Interviewer: The target is the chaperone modulatory protein CbpM: MRTPNQRHSHEEWEHTTEEVDLKIVQLAVMCNIRLLEPGVINRVLDNDTSLCHSDHQGAFEQLRGMVFLHYEIQKRLAGELGAADAAEVVARVRQHLLVRVGTQLGTPR

The starting minibinder is: MSFMSDEDQLDLLLSLALRMYKKARGKGPEGRRIAKQFIKQLKEIDEEELQKQYPGVDPVDISSIVKIFKKL

Predicted complex (target, then binder):
């Protein structure tokens, strides 16, 4: 049970990704960092400490680690499932969101 | 230096959006509050600005992503 890589299903990896993603949002809020701003995600990965006041340096280091971890998990899943499986996972996530949020309004002309 | 391509960055944001959408409807009042705060930021994104900032991504894909963010 203590060796998460030995028997964990896709469900276990998805649960881990969910926890990582929640941490990313929590730490970004703590650091007052707007990840949606273009280029900011890469500045976090580049260890651009100007994004964060010194009072939150520890949280910033954790944020950087969680973003790396998210990316590593996605790369591992894509590699283990193949490119076609990785692309299908992304498509299913988009479809799931559309169902949950409701109908897509209007015609996208 | 760029560790993540434009597409990787948008995929991260889309992943966060979907997780926060689920979290905003889950149990856990603190998680819901954080999720709703993040979703509010996503809804504020201007499509035209995002297209300018992510020139490596097909504008049609960006439009689709922004439509998703608006409906969260």
């Amino acid at each position: 049970m203590r060796t998460p890589n030995q028997r964990h299903s896709h469900e276990e990896w998805e649960h881990t990704t969910e926890e990582v993603d929640l941490k990313i949002v929590q730490l970004a809020v703590m650091c007052n960092i707007r990840l949606l701003e273009p280029g900011v995600i890469n500045r976090v990965l580049d260890n651009d400490t100007s994004l964060c006041h010194s009072d939150h340096q520890g949280a910033f280091e954790q944020l950087r680690g969680m973003v790396f971890l998210h990316y590593e998990i996605q790369k591992r899943l894509a590699g283990e499932l193949g490119a076609a499986d990785a692309a299908e996972v992304v498509a299913r996530v988009r479809q799931h969101l559309l169902v949950r949020v409701g109908t897509q309004l209007g015609t996208p002309r | 230096m760029s560790f993540m391509s434009d597409e990787d960055q948008l995929d991260l944001l889309l992943s966060l959006a979907l997780r926060m959408y689920k979290k905003a409807r889950g149990k856990g009042p603190e998680g819901r509050r954080i999720a709703k705060q993040f979703i509010k930021q996503l809804k504020e994104i201007d499509e035209e600005e995002l297209q300018k900032q992510y020139p490596g991504v097909d504008p049609v894909d960006i439009s689709s992503i922004v439509k998703i963010f608006k409906k969260l």

Designer: Every structure and binding outcome here comes from prediction, not measurement.

Interviewer: If you tried Phe3 to Arg, Leu12 to Thr and Gln41 to Glu in the binder, what would you anticipate?

Designer: A decline in predicted binding. Arg3 gains a salt bridge to target Asp46 but gives up packing against target Leu45 and a backbone hydrogen bond to target Asn42. Thr12 keeps leucine's partners, though with less hydrophobic surface to offer. Either change could contribute.

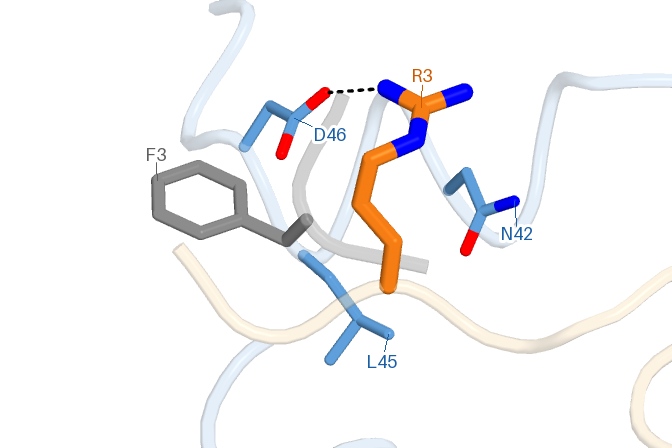
Phe3 to Arg beside target Asn42, Leu45 and Asp46, with the old side chain gray, the new one orange and target residues blue. The close-ups each come from a single predicted structure, whose polar contacts are dashed; a bond that most other predictions lack is treated as absent in the text.

Interviewer: Back on the starting design, tighter or looser after Leu12 to Ile, Ser15 to Thr and Leu18 to Phe?

Designer: Much looser, in the model. Binder Ser15 hydrogen-bonds to target Asp21, whereas Thr15 rests against target His70 instead. Phe18 leaves target Val93 and extends toward Arg100 and Val101. The lost bond may matter, as may adding beta-branched residues, which helices accommodate less readily.

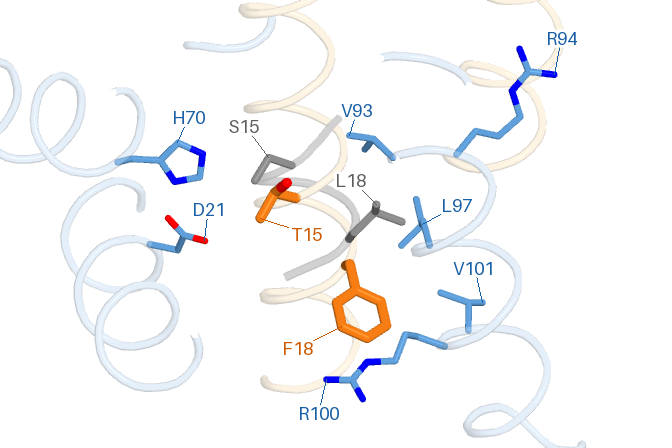
Leu18 to Phe and Ser15 to Thr, with target Asp21, His70, Val93 and Leu97.

Interviewer: Assess whether Gln9 to Asn, Asp11 to Glu and Tyr54 to Lys damage binding.

Designer: They do; predicted binding suffers badly, and the binder cannot be placed reliably. In the baseline, Gln9 touches target Ile41 and Tyr54 lies against target Pro38. Shortening one and removing the other's ring might weaken that packing.

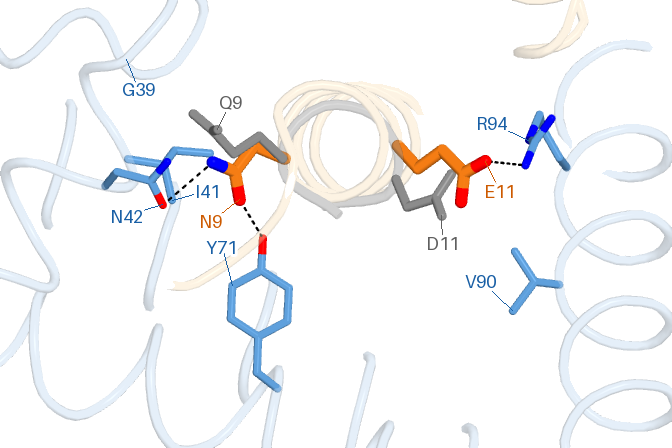
Gln9 to Asn and Asp11 to Glu, near target Ile41, Asn42 and Arg94.

Interviewer: What would you expect from Met4 to Ile, Leu14 to Gly and Ile34 to Phe?

Designer: A large predicted decline. Ile4 loses methionine's contact with target Ile41, and glycine probably destabilizes the binder's first helix. Phe34 finds new packing against target Gln26 and Val29, apparently too little to compensate.

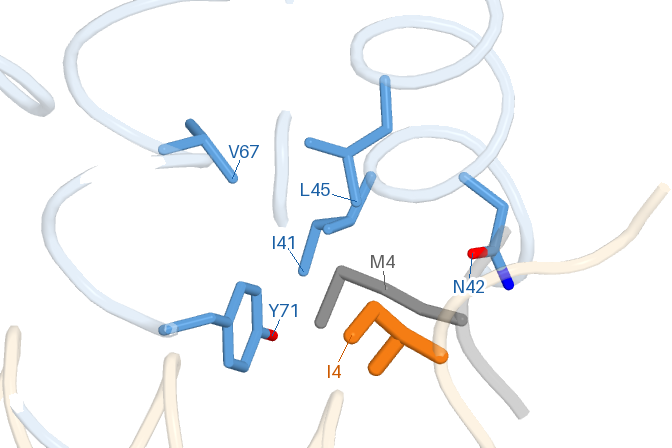
Met4 to Ile among target Ile41, Asn42, Leu45 and Tyr71.

Interviewer: Tighter or looser after Asp8 to Ile, Leu16 to Ser and Gln41 to Glu?

Designer: Far looser by prediction, with no trustworthy arrangement of the complex. Isoleucine's side chain cannot reproduce Asp8's hydrogen bond to target Tyr71. Small, polar serine also seems a poor replacement for Leu16, which covers target Asp21, Ile24 and Val25.

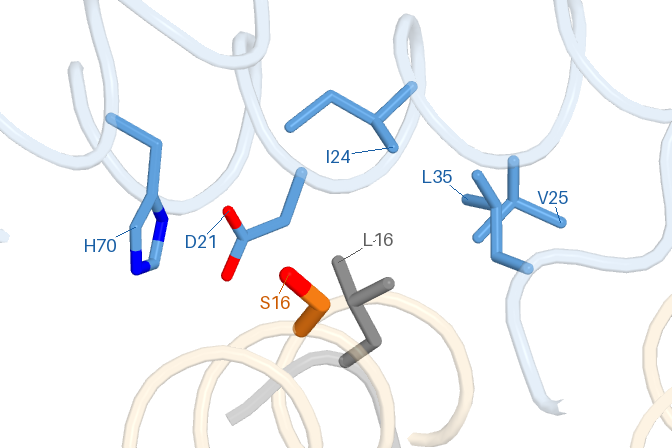
Leu16 to Ser, overlaid on the baseline's pose, with target Asp21, Ile24 and Val25.

Interviewer: Do Leu18 to Phe, Gln41 to Arg and Tyr54 to Trp damage binding?

Designer: They do; computed binding suffers greatly. Gln41 lies against target Arg34 and Leu36, and its replacement brings a positive charge close to that arginine, suggesting repulsion. Phe18 loses target Val93 and Leu97, while Trp54 keeps target Pro38. Phe18 has now appeared in two poor rounds, though never alone.

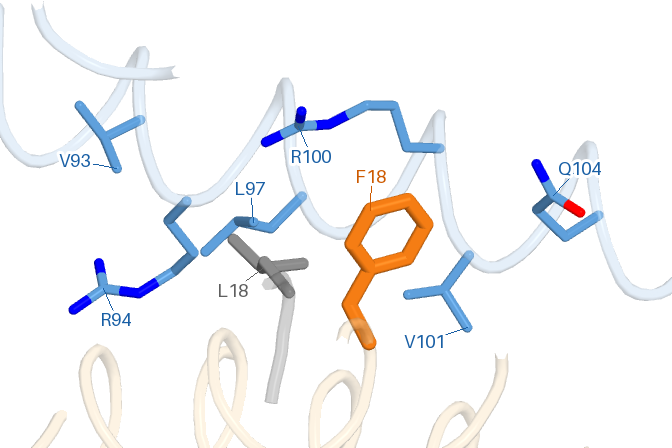
Leu18 to Phe, with target Val93, Leu97, Arg100 and Val101.

Interviewer: What do you anticipate from Gln9 to Ile, Tyr54 to Leu and Lys67 to Met?

Designer: A decline in modelled binding. Ile9 only grazes target Ile41, and Leu54 lets go of target Pro38. Binder Met4 also loses its backbone hydrogen bond to target Asn42, so this edge seems to loosen. Position 67 makes no lasting contact either way.

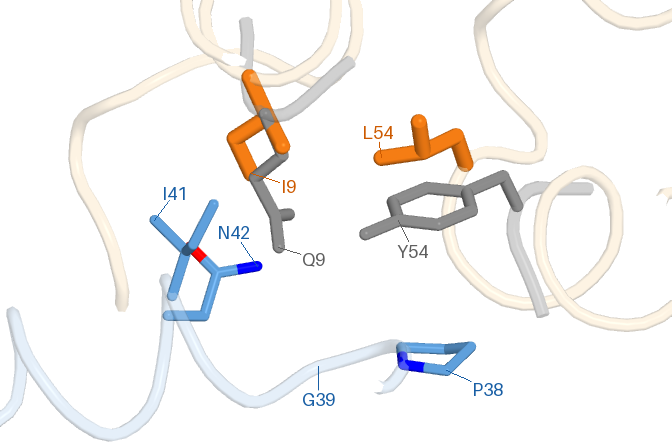
Gln9 to Ile and Tyr54 to Leu, near target Pro38, Ile41 and Asn42.

Interviewer: Tighter or looser after Asp11 to Asn, Leu13 to Ile and Asp61 to Phe?

Designer: Tighter, the prediction says, and this becomes the baseline. Asp11 hardly reaches target Arg94, but Asn11 hydrogen-bonds to the target's Val90 backbone and nestles against its Val93, Arg94 and Leu97. An amide can donate a hydrogen bond where a carboxylate cannot, and is easier to bury. Phe61 adds contact with target Arg94, while Ile13 keeps target Leu36 and Ile41 but drops Leu35. The credit cannot be assigned to any one substitution.

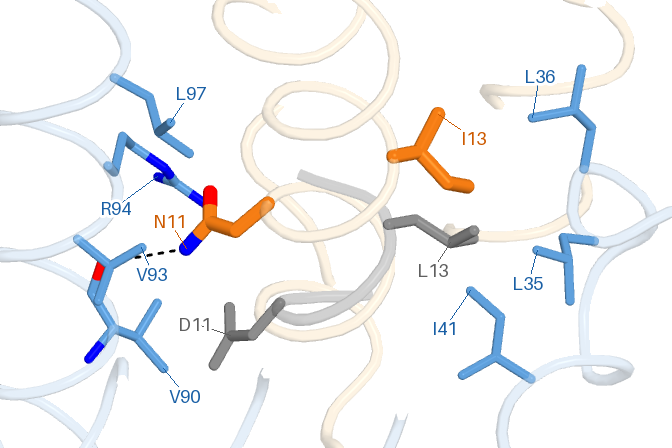
Leu13 to Ile and Asp11 to Asn, with target Leu36, Ile41, Val90 and Arg94.

Interviewer: Assess whether Asp8 to Trp, Lys23 to Phe and Ile68 to Met damage binding.

Designer: They don't; predicted binding is about level, and the baseline stays. Trp8 trades the hydrogen bond to target Tyr71 for broader packing that reaches the target's Gln74, Val89, Val90 and Val93. Phe23 still meets target Leu22, and Met68 adds target Leu105. Binder Arg19 and Ile45 lose contacts, so gains and losses may cancel.

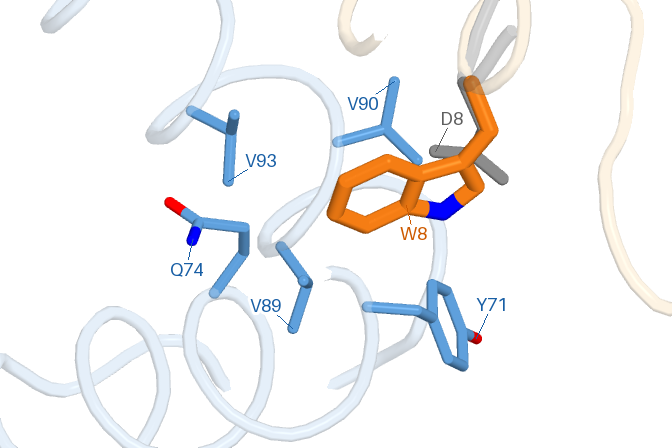
Asp8 to Trp among target Tyr71, Gln74, Val89, Val90 and Val93.

Interviewer: If you tried Asn11 to Leu, Arg19 to Lys and Lys23 to Leu, what would follow?

Designer: A predicted decline. Leu11 preserves the packing but cannot hydrogen-bond to the backbone of target Val90. Lys19 retains the salt bridge to target Asp21 yet loses arginine's salt bridge and hydrogen bond to target Glu14. Leu23 stays on target Leu22, so the missing polar links are the likelier cause.

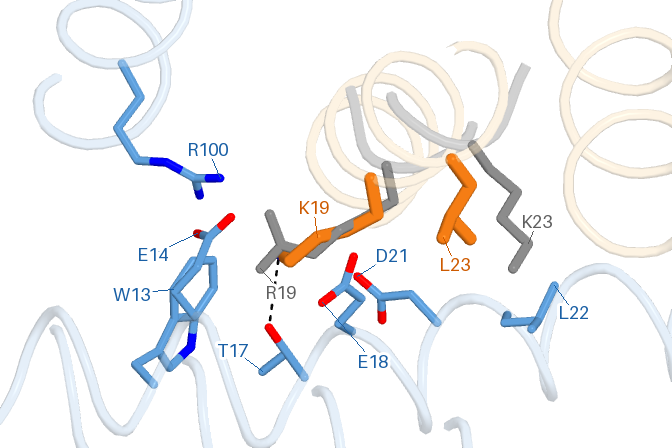
Arg19 to Lys and Lys23 to Leu, with target Glu14, Asp21 and Leu22.

Interviewer: Tighter or looser after Met1 to Ser, Lys23 to Val and Ser64 to Lys?

Designer: Tighter, as computed, so all three join the baseline. Their own contacts explain little: they merely brush target Asp46, Leu22 and Leu98, respectively. Elsewhere, binder Leu18 and Tyr21 gain contact with target Gln104. Binder Arg19 moves its hydrogen bond from the target's Glu14 backbone to that of Glu18 and escapes the like charge of target Arg100, though it loses its bridge to target Asp21. The benefit may be indirect.

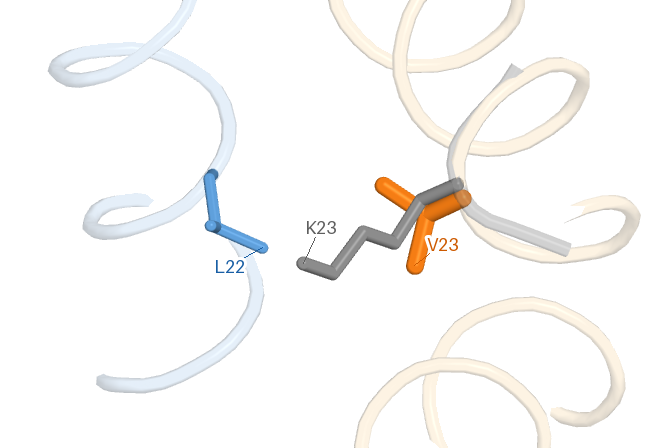
Lys23 to Val beside target Leu22.

Interviewer: Do Leu12 to Thr, Phe38 to Met and Gln41 to Glu damage binding?

Designer: They do; expected binding falls sharply, and the binder's placement is uncertain. Baseline Leu12 sits against target Ile41 and His70, and Phe38 against target Val25 and Leu36, so weaker hydrophobic packing is plausible. Thr12 and Glu41 also come together in the first round, so their effects remain entangled.

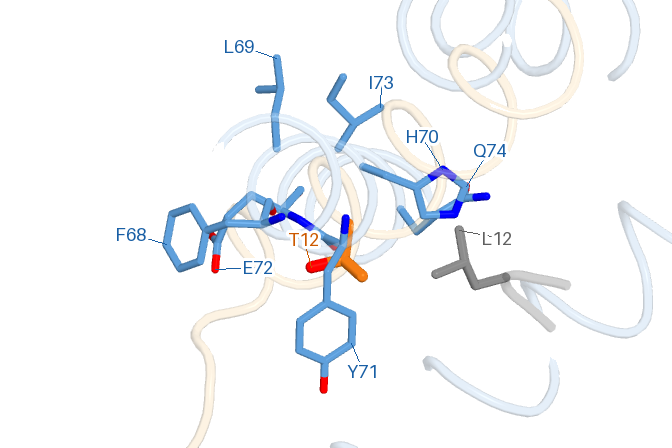
Leu12 to Thr, overlaid on the baseline's pose, near target His70 and Tyr71.

Interviewer: What would you expect from Met20 to Pro, Tyr21 to Arg and Lys64 to Glu?

Designer: A steep predicted decline. Pro20 loses methionine's hold on target Leu22 and Val25 and, lacking a backbone NH, probably distorts the helix. Arg21 scarcely reaches target Gln104 and Leu105, where tyrosine rests. Position 64 remains peripheral.

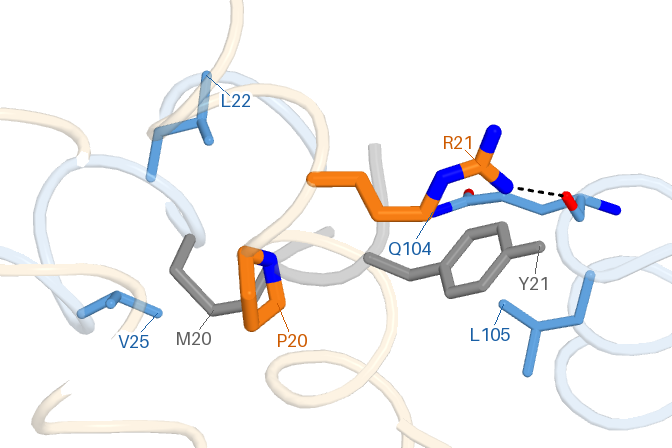
Tyr21 to Arg and Met20 to Pro, with target Leu22, Val25, Gln104 and Leu105.

Interviewer: Tighter or looser after Glu7 to Phe, Met20 to Tyr and Ile68 to Ala?

Designer: Much looser, by prediction. Phe7 forfeits a salt bridge to target Arg94, and Ala68 nearly loses target Val101. Tyr20, like proline, fails to engage target Leu22 and Val25, which suggests that patch suits methionine's flexible, nonpolar chain.

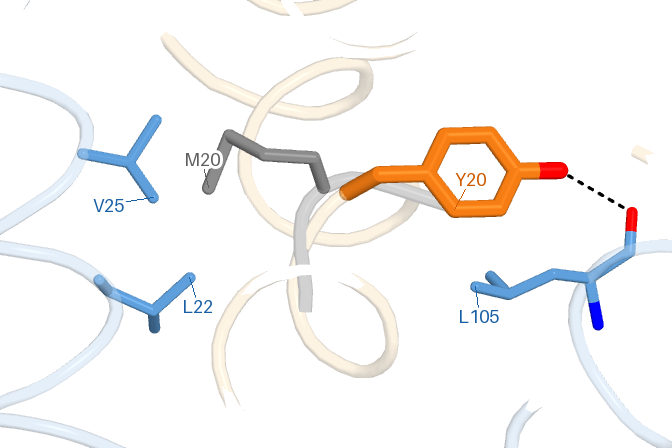
Met20 to Tyr, with target Leu22, Val25 and Leu105.

Interviewer: Assess whether Lys22 to Asn, Gln37 to Tyr and Phe38 to Leu damage binding.

Designer: They do; modelled binding suffers heavily, with no dependable structure to inspect. Neutral asparagine cannot keep Lys22's salt bridge to target Glu14, and leucine may cover target Val25 and Leu36 less fully than Phe38. Gln37 has no stable target contact to lose.

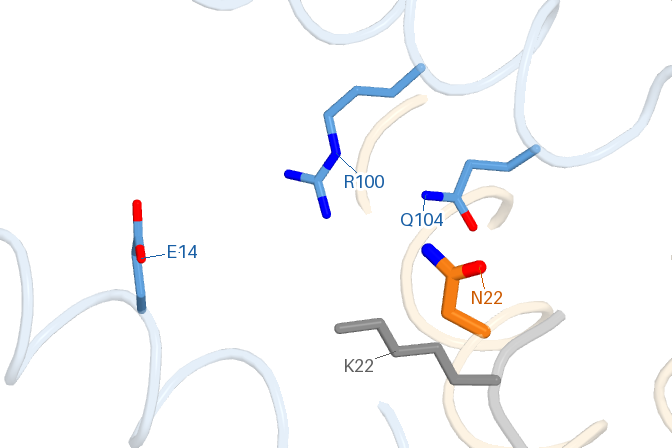
Lys22 to Asn near target Glu14, Arg100 and Gln104.

Interviewer: What do you anticipate from Leu12 to Lys, Leu16 to Val and Leu42 to Phe?

Designer: A large predicted decline, and the new contacts cannot be established. On the baseline's geometry, Lys12 would put a charge beside target Ile41, Val16 would reach less far toward target Ile24 and Val25, and Phe42 might crowd target Leu36.

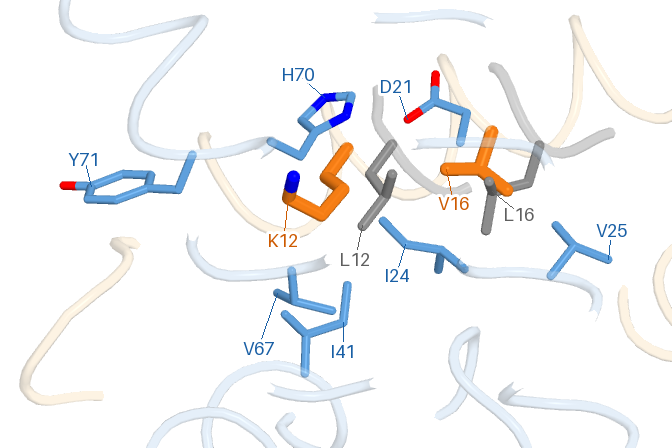
Leu16 to Val and Leu12 to Lys, with target Ile24, Val25, Ile41 and His70.

Interviewer: Which design comes out best overall?

Designer: The one carrying Asp11 to Asn, Leu13 to Ile and Asp61 to Phe, together with Met1 to Ser, Lys23 to Val and Ser64 to Lys. It is predicted to bind far better than the start, with a confidently modelled interface.

Its sequence is: SSFMSDEDQLNLILSLALRMYKVARGKGPEGRRIAKQFIKQLKEIDEEELQKQYPGVDPVFISKIVKIFKKL

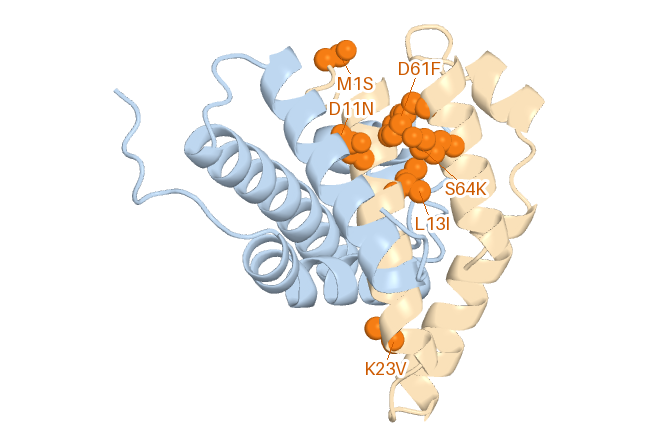
The whole final complex, with the target pale blue, the binder pale orange and side chains that differ from the start as orange spheres.

Interviewer: So what does this target want from a binder?

Designer: The predictions favor a first helix with a nonpolar face: Leu12, Ile13, Leu16 and Met20, helped by Phe38 from the next helix, covering the target's Leu22, Ile24, Val25, Leu36 and Ile41. Binder Met4 extends that surface to target Leu45 and Tyr71. Binder Leu14, Leu18, Tyr21 and Ile68 supply sizeable side chains along the target helix from Leu97 to Leu105.

Around that packing, they favor matched polar groups: Asn11 for the backbone of target Val90, Ser15 for target Asp21, acidic Glu7 for target Arg94, and basic Arg19 and Lys22 facing the target's Glu14, Glu18 and Asp21. Binder positions 8 and 23 look more tolerant.

They disfavor designs that put glycine or proline in the first helix, make the central hydrophobic residues smaller or polar, or place a positive charge beside target Arg34. Because every round combines substitutions, each of these single-position preferences is an inference.